The target is a helix-hairpin-helix domain-containing protein from Paraglaciecola. The site consists of two short helical stretches and the glycine-containing hairpin between them.

Target sequence: MMNKYTVAFLFSLSSLLFLPSFLHAAPVKNEASQVKTVKVNINTAHLEELILLPGIGAKKAQSIIEYRTKNGKFKSLNELTEVKGIGSKMLQKLEGRIKLN

Starting minibinder, 75 residues: SETEIARLIIEGSPGGAGKVLRRIRRVAERDGMSRKELRDALEALLRNIEDDDGTEFPLNRSMKELIRRALRLLQ

Co-folded model of the target and the binder:
């Protein structure tokens, strides 16, 4: 028989191991990092999605939509620098928050 | 969700800023957003618009006013 302290230790350790994972998933759903993991698809996103991107208000968001309407879907993230008002510094801020597909 | 709040701000309302603000609060309550979470989301959106405002782009201007009013009511 595992004595009551051994069973309690294993059960407590299991709960402790889950607590860090639960805390990371549980604050909850890991809200602190959800901003970084939810990417905006620049080829399909609507205006209200684009303006959630850092430094992108309605003017730049409309320029993105206008560009892809006239020139076809973006083929690379670097192509964003062809949009008026979006340079390499702005693209750097957007990396990790945008995707093509 | 923040996307739906952004959409309400973009659309505005013929019924006035008060109606838009009530709809934003209703969405936040439905989504279980705390008052702090809603404030943080609105402040982030305001920063994006202010960083975009190299000119008096009309939609940016109307959105800024609505957001500032919402933030005052969340004080």
């Amino acid at each position: 028989m595992m004595n009551k302290y051994t069973v309690a230790f294993l059960f407590s350790l299991s709960s402790l191991l889950f607590l860090p994972s639960f805390l990371h998933a549980a604050p909850v759903k890991n809200e602190a990092s959800q901003v970084k993991t939810v990417k905006v698809n620049i080829n399909t996103a609507h205006l209200e999605e684009l303006i959630l991107l850092p430094g992108i208000g309605a003017k730049k968001a409309q320029s993105i939509i206008e560009y892809r309407t006239k020139n076809g879907k973006f083929k690379s993230l670097n192509e964003l620098t062809e949009v008026k008002g979006i340079g390499s510094k702005m693209l750097q801020k957007l990396e990790g928050r945008i995707k093509l597909n | 969700s923040e996307t739906e709040i952004a959409r309400l701000i973009i659309e505005g309302s013929p019924g006035g800023a008060g109606k838009v603000l009530r709809r934003i609060r209703r969405v936040a309550e439905r989504d279980g957003m705390s008052r702090k979470e809603l404030r943080d989301a609105l402040e982030a959106l305001l920063r994006n618009i202010e960083d975009d405002d190299g000119t008096e782009f009309p939609l940016n201007r109307s959105m800024k006013e609505l957001i500032r009013r919402a933030l005052r009511l969340l004080q």

On the target, Leu47, Glu48, Ile51 and Leu52 form a largely hydrophobic patch, the hairpin runs from Leu53 to Gly57, and the next helix carries Ala58, Lys59, Lys60 and Gln62. All structures and effects on binding described here are computed, so they are plausible predictions rather than measurements.

## Variant 1

Ile10Leu with Asp51Arg ranks worse than the starting design, which remains the parent. In binder helix 1, leucine meets the same target residues as isoleucine: Leu47, Glu48 and Ile51. Binder Asp51, in helix 3, grazes target Gly55, Lys60 and Lys93, and arginine keeps only the first two. A positive charge near lysines may be unfavorable, though the altered shape at position 10 could also matter.

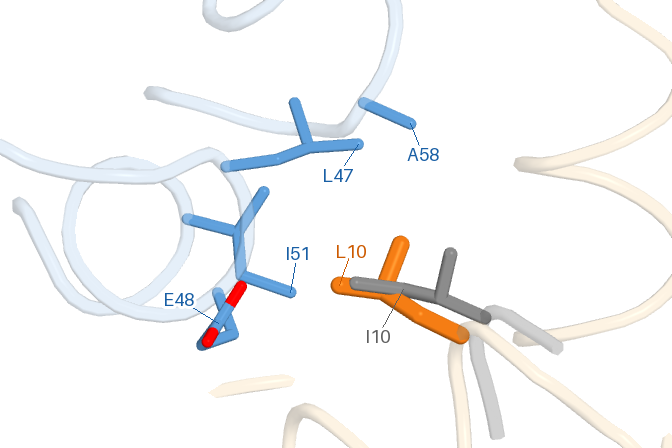
Ile10Leu, with the old side chain in gray, the new in orange, and target Leu47, Glu48, Ile51 and Ala58 in blue. Throughout, dashed lines are the polar contacts of just the one model drawn; some don't hold up in repeat predictions, and the text doesn't count them.

## Variant 2

Ile49His with Asn60Leu ranks far worse. In the parent, Ile49 of helix 3 only brushes target Gly57, while Asn60 of helix 4 hydrogen-bonds to the backbone of target Ala58. Leucine's side chain cannot make that bond, a plausible cost, but the variant has no reliable placement in which to check.

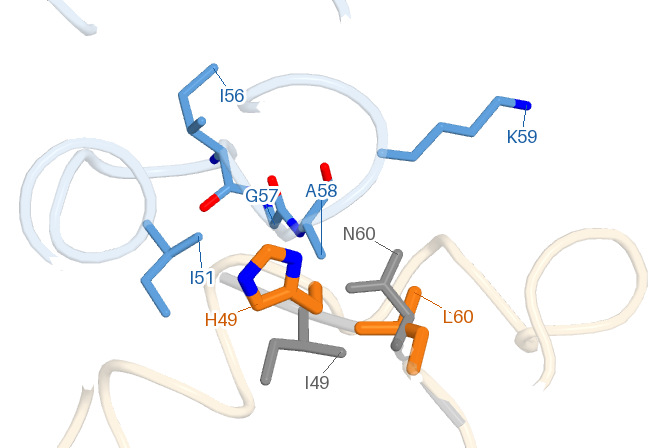
Ile49His and Asn60Leu overlaid on the parent's pose, near target Ile51, Gly57 and Ala58.

## Variant 3

Combining Ala6His and Asp51Ser gives a far worse ranking and an uncertain pose. Binder Ala6, in helix 1, fits against target Glu48 and Ile51, where an imidazole ring may be too large. Serine also removes a negative charge near the target's lysines.

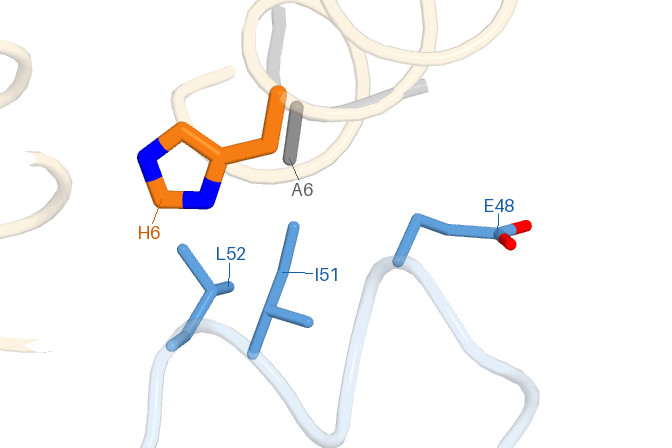
Ala6His overlaid on the parent's pose, beside target Glu48, Ile51 and Leu52.

## Variant 4

Ala6Pro with Leu45Pro also ranks far worse, and no convincing complex emerges. Both parent residues rest against target Ile51, from helices 1 and 3. Proline lacks the amide hydrogen that a helix uses, so these substitutions probably distort the helices covering the hydrophobic patch.

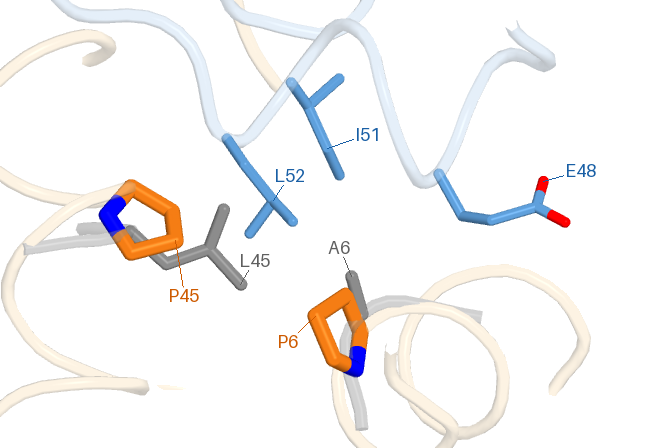
Ala6Pro and Leu45Pro overlaid on the parent's pose, with target Glu48, Ile51 and Leu52.

## Variant 5

With Arg7Met and Phe57Met, the design ranks far worse and cannot be placed with confidence. Binder Arg7, in helix 1, lies against target Glu48, and binder Phe57 reaches from a loop to cover target Ala58, Lys59 and Gln62. The methionines give up a complementary charge and a flat aromatic face, and either loss could be responsible.

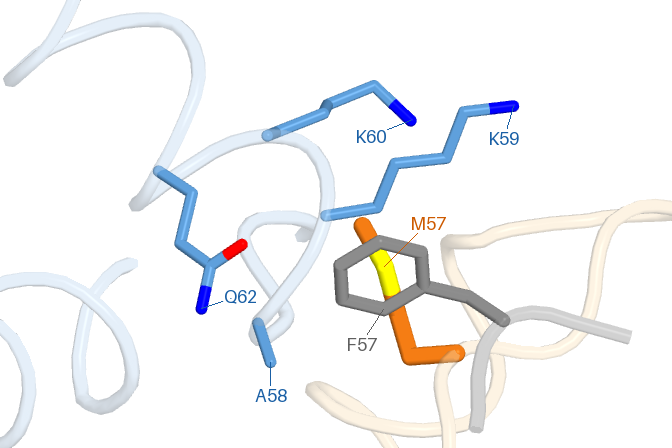
Phe57Met overlaid on the parent's pose, near target Ala58, Lys59, Lys60 and Gln62.

## Variant 6

Thr55Asp with Lys64Ala ranks better and becomes the parent. Neither binder position, 55 in the loop or 64 in helix 4, touches the target consistently before or after, although binder Asn48 gains contact with target Ile56. Direct contacts therefore do not explain the gain. A more negative binder may suit this lysine-bearing site, or alanine may steady helix 4.

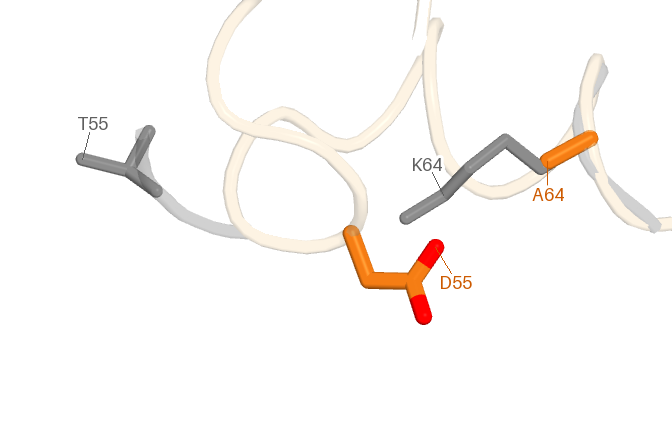
Thr55Asp and Lys64Ala, with the old binder overlaid on the new pose and no target residue near enough to draw.

## Variant 7

Phe57Asp with Ala64Met ranks far worse than the new parent. Where the binder's ring covered target Ala58, Lys59 and Gln62, aspartate only skims Ala58, and nearby contacts rearrange. Binder position 64 still makes no lasting contact, so the lost aromatic packing is the likelier cause.

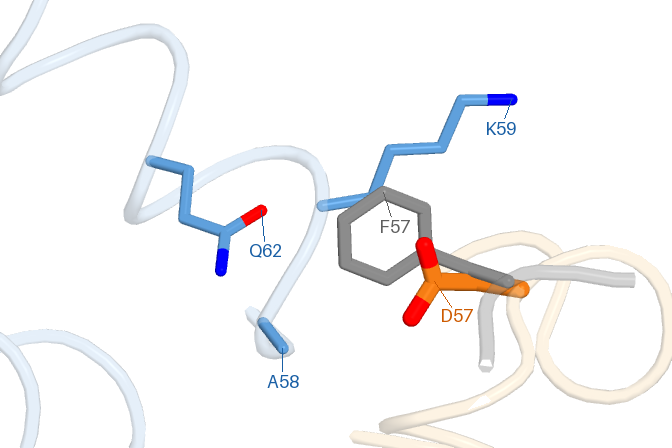
Phe57Asp beside target Ala58, Lys59 and Gln62.

## Variant 8

The pair Asn60Tyr and Met63Ser ranks far worse, leaving the pose unresolved. Tyrosine is probably too long to reproduce the bond from binder Asn60 to the target's Ala58 backbone. Also in helix 4, serine shortens a side chain that lightly touched target Ile51 and Ala58.

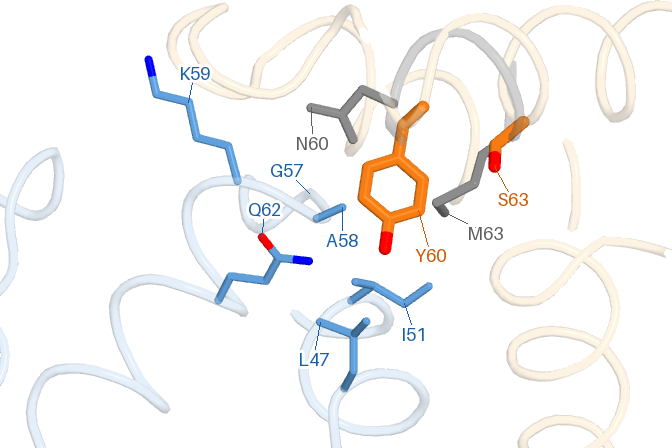
Asn60Tyr and Met63Ser overlaid on the parent's pose, near target Leu47, Ile51 and Ala58.

## Variant 9

Leu59His with Asn60His ranks far worse. Both parent side chains sit against target Ala58, whereas neither histidine holds a contact, and the backbone bond from position 60 disappears. Binder Ala6 also shifts from target Ile51 to Leu52, suggesting that the disturbance spreads across the interface.

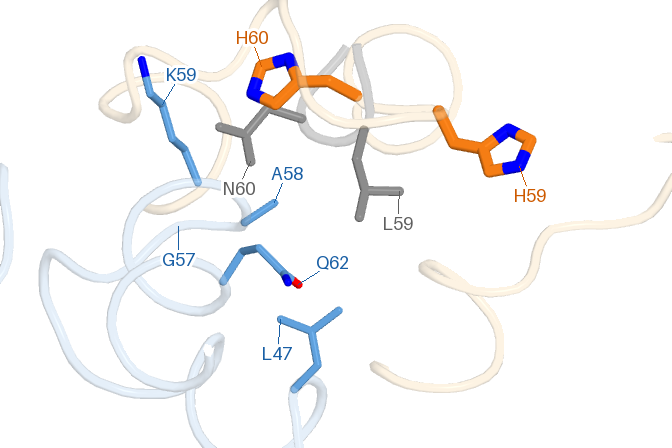
Leu59His and Asn60His near target Gly57, Ala58, Lys59 and Gln62.

## Variant 10

Introducing Ile10Asn and Phe57Glu makes the ranking far worse, with no dependable pose. Polar groups replace two hydrophobic binder side chains, one against target Leu47, Glu48 and Ile51 and the other over target Ala58, Lys59 and Gln62. Any attraction between glutamate and the target lysine apparently fails to compensate.

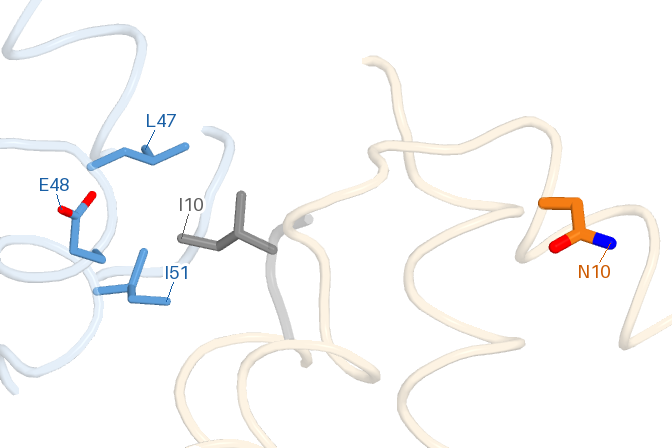
Ile10Asn overlaid on the parent's pose, with target Leu47, Glu48 and Ile51.

## Variant 11

Gly16Lys with Ile49Ala ranks better, and both substitutions pass into the parent. Binder loop position 16 makes no persistent contact either way, while Ala49 just reaches target Gly57, which the outgoing parent's isoleucine did not reliably touch.

Binder Asn48 gains a hydrogen bond to the backbone of target Ile56, and binder Asp52 trades its backbone partner Ala58 for Gly57. A contact with target Pro54 and a bond from the binder's Asp51 backbone to target Lys60 are lost. The smaller alanine may let helix 3 settle against the hairpin, but its effect cannot be separated from that of Gly16Lys.

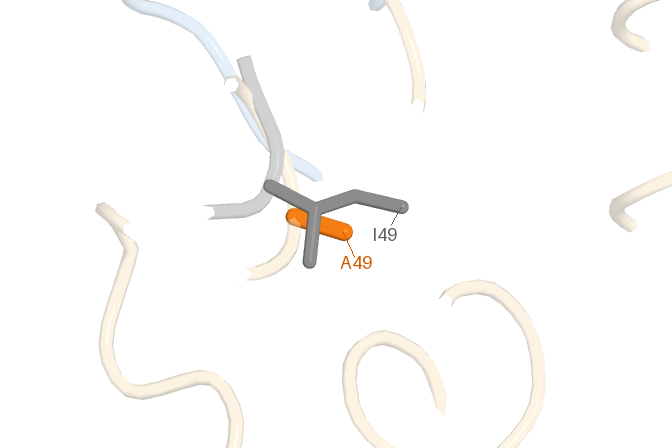
Ile49Ala, with no target residue near enough to draw.

## Variant 12

Thr3Val with Leu45Ile ranks about level with the parent and is not carried forward. In binder helix 1, threonine meets only target Glu48, while valine adds Glu49 and Leu52. Binder position 45 swaps target Ile51 for Leu52. These modest changes in shape may each be tolerated, or their effects may cancel.

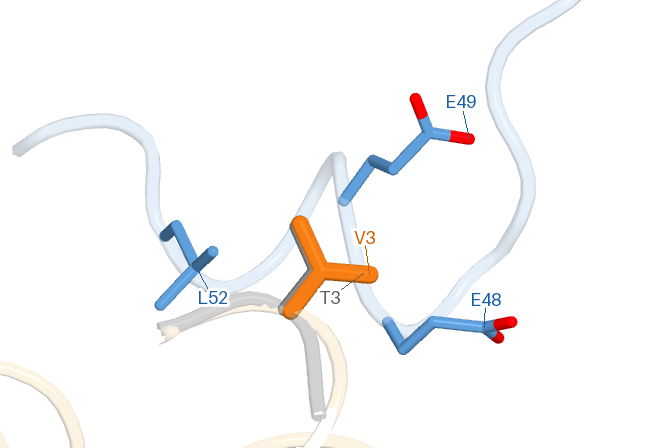
Thr3Val beside target Glu48, Glu49 and Leu52.

## Variant 13

Phe57Met with Leu59Phe ranks far worse. Binder Met57 retains target Lys59 but loses Ala58 and Gln62, while binder Phe59 contacts only Ala58, as leucine did. The bond from binder Asn48 to target Ile56 also goes. A ring at position 59 seems no replacement for one at 57.

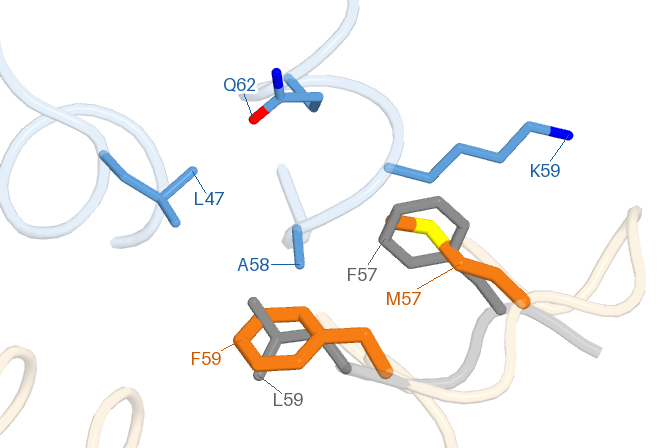
Phe57Met and Leu59Phe with target Leu47, Ala58, Lys59 and Gln62.

## Variant 14

Pairing Phe57Met with Met63Trp produces a far worse ranking. Tryptophan turns a glancing contact into packing against target Leu47, Ile51 and Ala58. However, binder position 57 loses target Gln62, and binder Asn48 again loses its bond to target Ile56. The added bulk either fails to offset those losses or brings strain of its own.

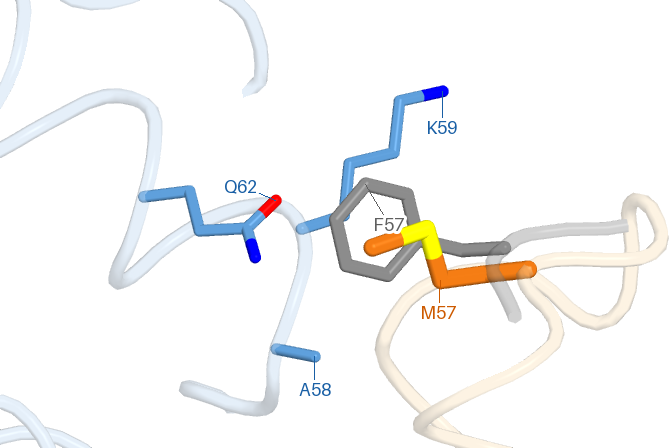
Phe57Met beside target Ala58, Lys59 and Gln62.

## Variant 15

Phe57Met with Leu59Lys ranks worse. The binder's new lysine still lies against target Ala58, presumably through its aliphatic stem, but Met57 misses target Gln62, and the bond to target Ile56 is lost. The drop is smaller than in the other Phe57Met variants, so the accompanying substitution probably matters too.

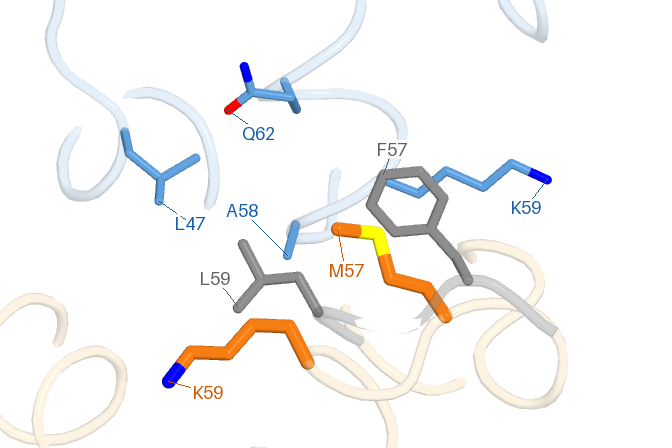
Phe57Met and Leu59Lys with target Leu47, Ala58, Lys59 and Gln62.

## Variant 16

Asn48Leu with Asp53Tyr ranks far worse and yields no trustworthy pose. From helix 3, the parent's Asn48 hydrogen-bonds to the backbone of target Ile51, Leu53, Gly55 and Ile56. Leucine is similar in size but has no amide for that network. Tyrosine also removes the salt bridge between binder loop residue Asp53 and target Lys59, so both substitutions may contribute.

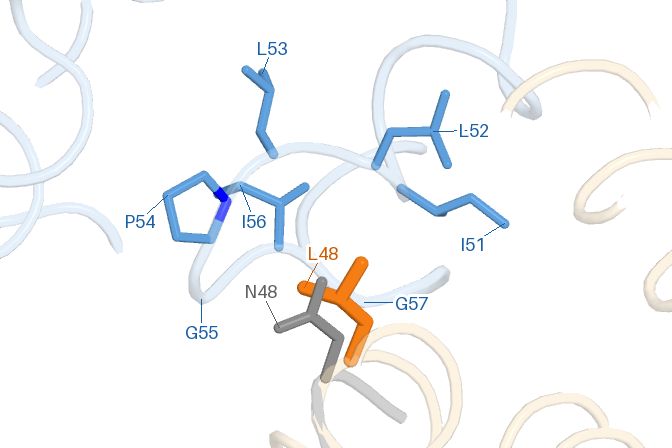
Asn48Leu overlaid on the parent's pose, against target residues Ile51 through Gly57.

## The final design

The best design is variant 11, which carries Gly16Lys, Ile49Ala, Thr55Asp and Lys64Ala. It ranks far better than the start, and its interface is predicted with confidence.

Final sequence: SETEIARLIIEGSPGKAGKVLRRIRRVAERDGMSRKELRDALEALLRNAEDDDGDEFPLNRSMAELIRRALRLLQ

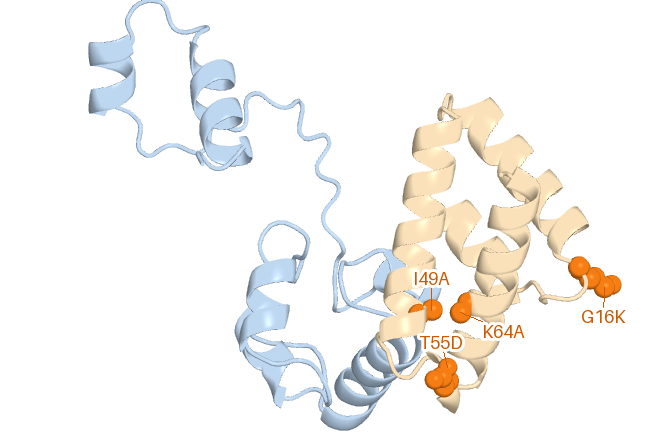
The final complex, with the target in pale blue, the binder in pale orange, and side chains that differ from the start as orange spheres.

## What this target wants

At the hairpin, the predictions favor short polar side chains that engage the target's backbone. Binder Asn48 does this along the turn, Asp52 at target Gly57, Lys59 and Lys60, and Asn60 at target Ala58. Modelled salt bridges add to this, from binder Asp52, Asp53 and Arg7 to target Lys60, Lys59 and Glu48, respectively.

On either side, they favor fitted nonpolar packing. The binder's small Ala6 and aliphatic Ile10 and Leu45 surround target Ile51, while its aromatic Phe57 and aliphatic Leu59 cover target Ala58. Every variant replacing binder Phe57 or Asn60 ranks lower, although neither is ever changed alone.

The predictions argue against helical prolines, bulk at binder position 6, polar replacements for the hydrophobic contacts, and loss of the backbone-binding amides. They favor keeping that core and adjusting its surroundings, since both gains come from pairs of positions with little or no direct contact with the target.